User: The target is the penicillinase repressor from Halobacteria, possibly just one domain of it.

Target sequence: MTMRDQIWNAALEQLVAKGKFKAAEVMDELDLSERQRQTVRRTLRQLEEQGWLSRESKQSGIWRLGKKGRMLLNVSEDTIDESRE

Starting nanobody, numbered sequentially along its chain: QVQLVESGGGSVQAGGSLRLSCAASGNSFGIHVMGWFRQGPGKEREGVASIRRFDGRTYYTDSVKGRFTISQDNAKNTIYLQMNSLKPEDTAMYFCAGRLFLTDDYLRASSYKYWGRGTQVTVSS

Advisor: All structures and binding outcomes here come from computational prediction, and none is measured.

User: Does changing the nanobody's Asp55 to Ser and Phe101 to Leu strengthen its hold on the target?

Advisor: No, predicted binding gets weaker. The changes lie in CDR2 and CDR3, but neither design settles into a reliable pose, so contacts cannot explain the drop. The starting design remains the incumbent.

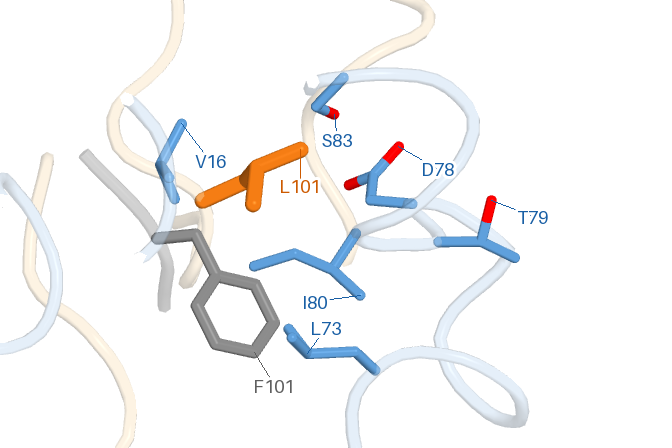
Phe101 to Leu near target Val16, Leu73 and Thr79, with the old binder overlaid on the new pose, the old side chain gray, the new orange and target residues blue. Only one of the repeated predictions is pictured each time, with dashes for its possible hydrogen bonds; the description keeps to bonds found in a majority of the models.

User: Is binding impaired by Ser28 to Leu, Phe29 to Tyr, Arg52 to Val and Phe101 to Leu?

Advisor: Not at all; it's predicted to be greatly enhanced, and this candidate becomes the incumbent. A credible pose appears, with Leu101 against the target's helical Asn9, Leu12 and Glu13. In CDR1, Tyr29 grazes target Leu73 and Asn74, while Leu28 and CDR2's Val52 make no lasting contact. No single change can take the credit, especially as Leu101 was also in the previous candidate.

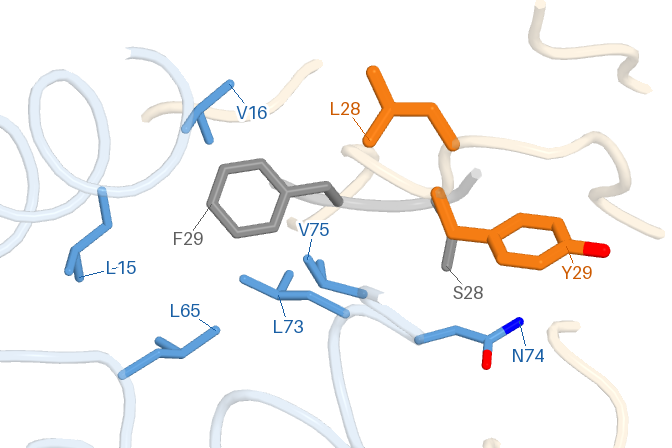
Phe29 to Tyr and Ser28 to Leu near target Val16, Leu73 and Asn74.

User: After Leu100 to Tyr and Asp104 to Thr, does the nanobody bind more or less avidly?

Advisor: Far less avidly, the prediction suggests. In CDR3, Leu100 brushes target Leu12, Val16 and Leu73, and Asp104 hydrogen-bonds to target Met1's backbone. The candidate has no dependable pose. Tyrosine may crowd that hydrophobic patch, or threonine may miss the bond.

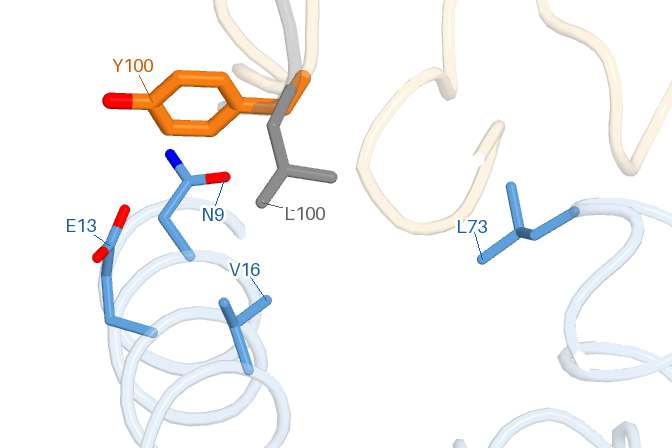
Leu100 to Tyr near target Glu13, Val16 and Leu73.

User: Do Arg57 to Asp and Leu102 to Tyr strengthen the hold?

Advisor: No, modelled binding gets much weaker. CDR2's Arg57 forms a salt bridge with target Asp5, while Leu102 rests on target Asp5, Trp8 and Asn9, its backbone bonding to Asn9. The candidate's placement becomes uncertain. Facing one acid with another plausibly causes repulsion, though the bulkier tyrosine could also be responsible.

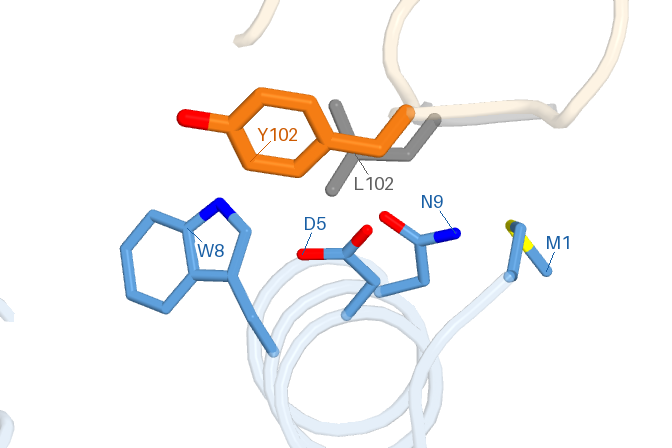
Leu102 to Tyr near target Asp5, Trp8 and Asn9.

User: Is binding impaired by Phe54 to Val and Thr103 to Ala?

Advisor: Yes, severely, in the prediction. CDR2's Phe54 lies against target Arg4, Trp8 and Trp52, whereas CDR3's Thr103 only skims target Met1. No convincing pose survives. Valine may be too short to reach the tryptophans, but its effect isn't isolated.

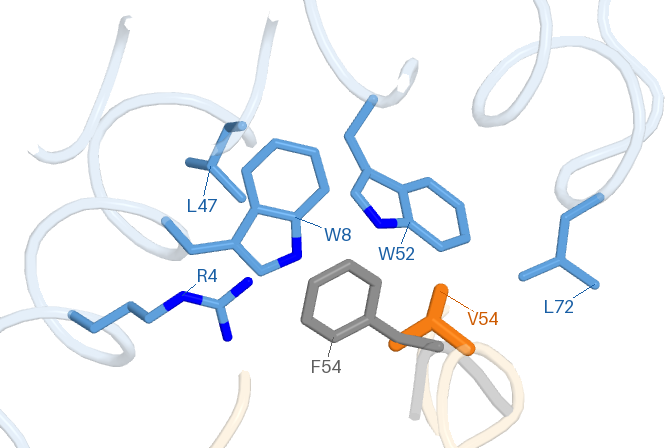
Phe54 to Val near target Arg4, Trp8 and Trp52.

User: After Asp104 to Glu, is binding more or less avid?

Advisor: Less avid, as computed. Glutamate keeps the bond to target Met1's backbone and adds packing there. Target Leu12 gains the nanobody's His32 as a partner but loses Leu101, so the longer acid may shift CDR3 unfavorably.

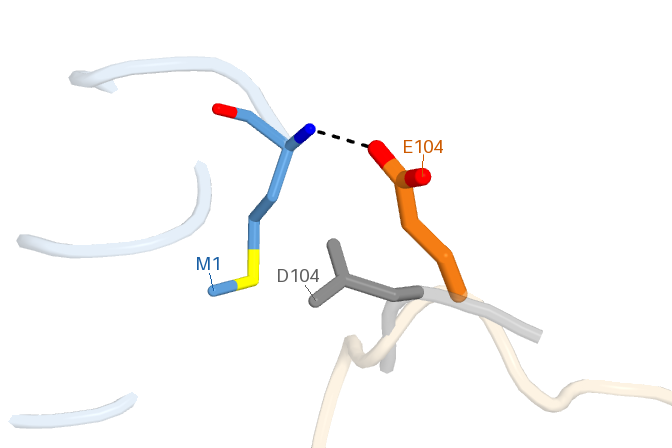
Asp104 to Glu beside target Met1.

User: Do Tyr29 to Phe and Leu101 to Phe strengthen the hold?

Advisor: No, binding is expected to weaken. Phe29 actually engages more than the tyrosine, nestling against target Val16, Leu65, Leu73 and Val75, with a backbone bond to Leu73. The nanobody's Leu28 and Leu100 also gain contacts. Phe101 keeps target Asn9 and Glu13 but loses Leu12, which might matter, though the contacts don't clearly explain the decline.

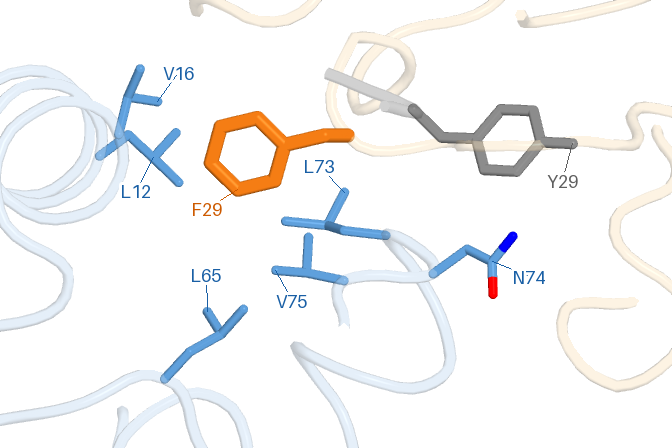
Tyr29 to Phe near target Val16, Leu65, Leu73 and Val75.

User: Is binding impaired by Phe54 to Met and Ala109 to Thr?

Advisor: Not at all; modelled binding is enhanced, making this the incumbent. Met54 gives up target Arg4 but keeps Trp8 and Trp52, and the nanobody's Leu100 now presses on target Leu12. Flexible, sulfur-bearing methionine often suits aromatic surfaces. CDR3 position 109 has no stable contact either way, although an indirect contribution is possible.

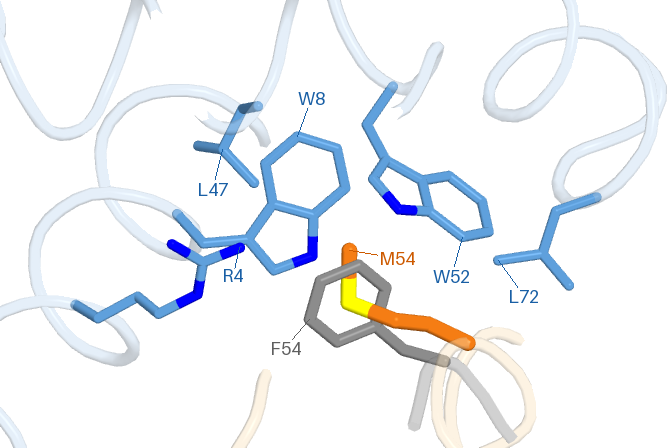
Phe54 to Met near target Arg4, Trp8 and Trp52.

User: After Gly26 to Asp and Tyr29 to Trp, is binding more or less avid?

Advisor: Less avid, the model suggests. In this incumbent, Tyr29 packs against target Val16 and Val75 and hydrogen-bonds to the backbones of Leu15, Val16 and Leu73. Tryptophan retains the packing without those bonds. Asp26 also loses glycine's backbone bond to target Asn74, so either CDR1 change could be costly.

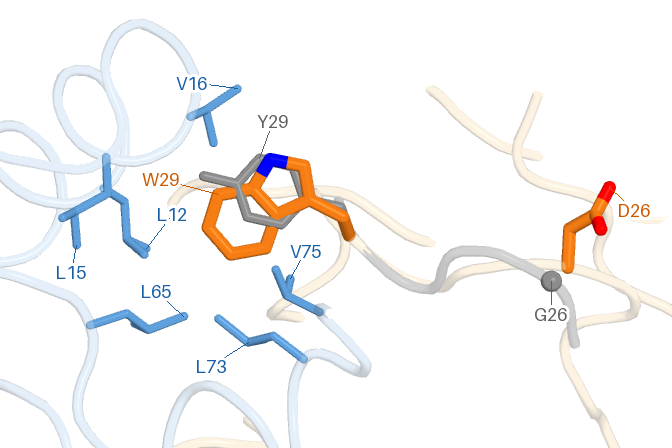
Tyr29 to Trp and Gly26 to Asp, with target Leu15, Val16, Leu73 and Val75.

User: Does Tyr29 to Lys strengthen the hold?

Advisor: No, predicted binding stays roughly where it was, and the incumbent stands. Lysine keeps only the packing against target Val75. The contacts don't explain this tolerance, but it suggests that tyrosine's ring and bonds are dispensable here.

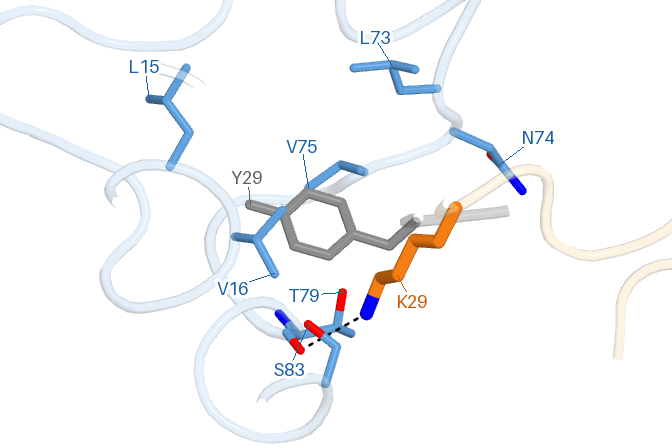
Tyr29 to Lys near target Leu15, Val16 and Val75.

User: Is binding impaired by Arg53 to Lys?

Advisor: Yes, it's predicted to be impaired. Both CDR2 residues hydrogen-bond to target Leu72's backbone, but only arginine also packs against that leucine. With charge conserved, arginine's broad, flat tip is the likely advantage.

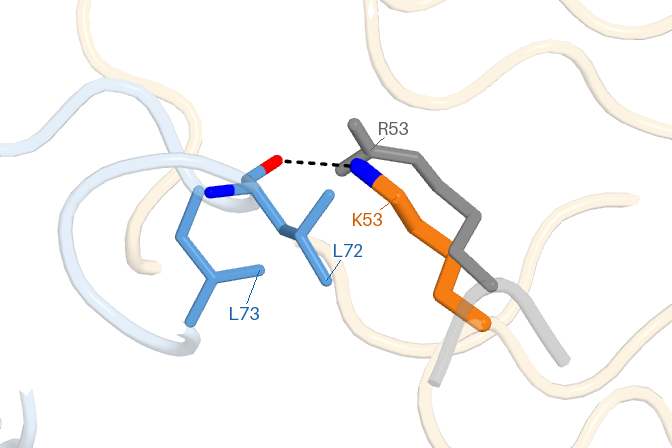
Arg53 to Lys beside target Leu72 and Leu73.

User: After Leu28 to Ser, Tyr29 to Phe, His32 to Ile and Met54 to Phe, is binding more or less avid?

Advisor: Less avid, by the prediction. Ser28 loses leucine's packing against target Asn74, and Phe29 trades hydrogen bonds for wider hydrophobic contact. CDR1's Ile32 keeps target Trp8 and adds Leu73, while Phe54 adds target Leu47. Extra nonpolar contact apparently doesn't guarantee improvement, and no one change can be blamed.

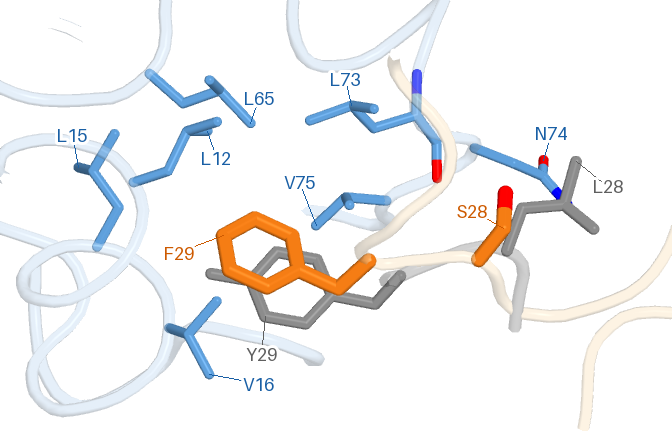
Tyr29 to Phe and Leu28 to Ser near target Val16, Leu73, Asn74 and Val75.

User: Do Leu28 to Asp, Tyr29 to Leu, Leu101 to Ile and Leu102 to Ile strengthen the hold?

Advisor: No, computed binding gets far weaker. Asp28 only grazes target Leu73 and Asn74, and Leu29 packs without tyrosine's bonds. Ile101 loses target Leu12 and Glu13, while Ile102 loses packing against target Trp8 and Asn9 but keeps its backbone bond. Isoleucine branches nearer the backbone and may fit this helix poorly, though the CDR1 changes could contribute.

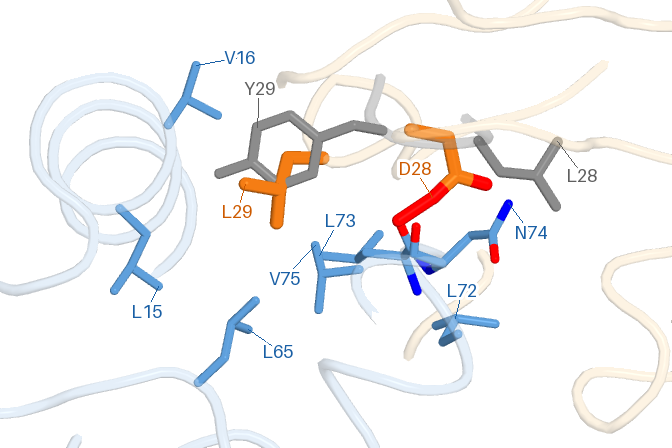
Tyr29 to Leu and Leu28 to Asp near target Val16, Leu73, Asn74 and Val75.

User: Is binding impaired by Ile31 to Ser?

Advisor: Not at all; predicted binding is greatly enhanced, and this becomes the incumbent. Ile31 has no consistent target contact, and Ser31 just brushes target Leu72. However, Leu28 gains packing against target Leu73, and Tyr29 against target Leu12 and Leu65, although Arg53 loses its hydrogen bond. The small polar residue may let CDR1 settle closer.

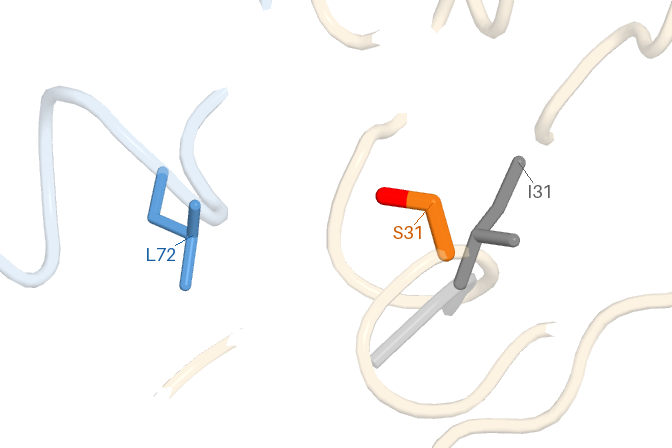
Ile31 to Ser beside target Leu72.

User: After Gly26 to Thr, is binding more or less avid?

Advisor: Less avid, as modelled. Gly26 lightly meets target Asn74, Val75, Ser76 and Thr79; threonine reaches only Asn74 and Val75. Despite new hydrogen bonds from the nanobody's Ser25 and Ser31, Leu28 loses packing against target Asn74, and Tyr29 against target Leu12 and Leu65. A branched side chain may distort the loop.

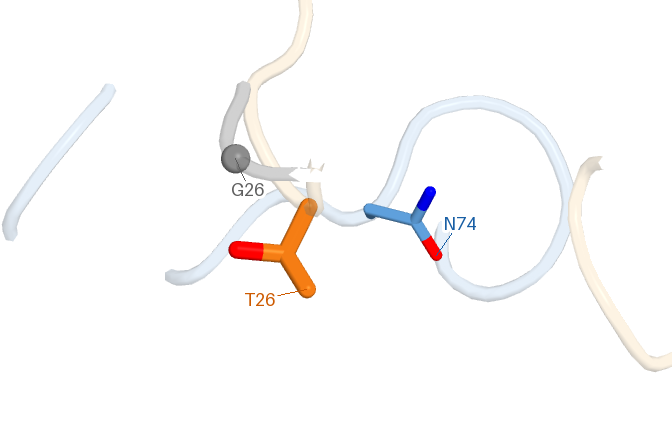
Gly26 to Thr near target Asn74, with the old binder overlaid on the new pose.

User: Does Gly26 to Ser strengthen the hold?

Advisor: No, predicted binding weakens. Serine only skims target Asn74. Leu100 and Leu101 gain packing, but Leu28 loses it against target Leu73 and Asn74, and Tyr29 against target Leu12. Since even serine disturbs its neighbors, CDR1 probably benefits from glycine's backbone freedom.

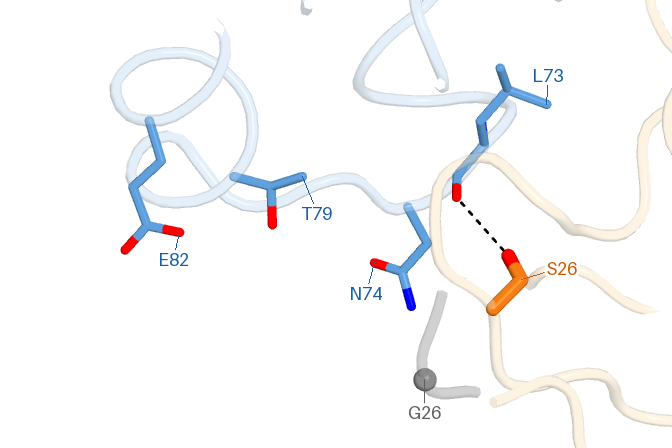
Gly26 to Ser near target Leu73, Asn74 and Thr79.

User: Which design comes out best overall?

Advisor: The Ile31 to Ser candidate, which also carries Leu28, Tyr29, Val52, Met54, Leu101 and Thr109. It has a confident modelled interface and far better predicted binding than the start.

Final sequence: QVQLVESGGGSVQAGGSLRLSCAASGNLYGSHVMGWFRQGPGKEREGVASIVRMDGRTYYTDSVKGRFTISQDNAKNTIYLQMNSLKPEDTAMYFCAGRLLLTDDYLRTSSYKYWGRGTQVTVSS

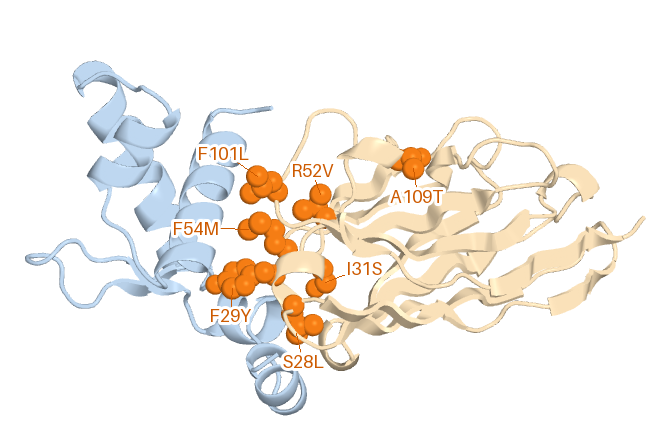
The whole final complex, with the target pale blue, the nanobody pale orange and side chains that differ from the start as orange spheres.

User: What does this target want from a binder?

Advisor: The predictions favor covering its Trp8, Leu12, Val16, Trp52, Leu72 and Leu73 with well-fitted, largely nonpolar side chains. CDR3 supplies leucines at 100, 101 and 102 along the target helix, with Asp104 bonding to target Met1. CDR2 supplies Met54 against the tryptophans, Arg53 against target Leu72 and Arg57 opposite target Asp5. In CDR1, Leu28 and Tyr29 cover target Leu73 and His32 hydrogen-bonds to target Trp8, while Gly26 and Ser31 seem to help the loop settle. Lysine at 29 is tolerated in the one background tried.

The predictions argue against replacing Gly26, or using Ile31, Lys53 or Glu104. More tentatively, since these come with other changes, they disfavor Val54, Asp57, aromatics at 100 to 102 and isoleucines at 101 and 102.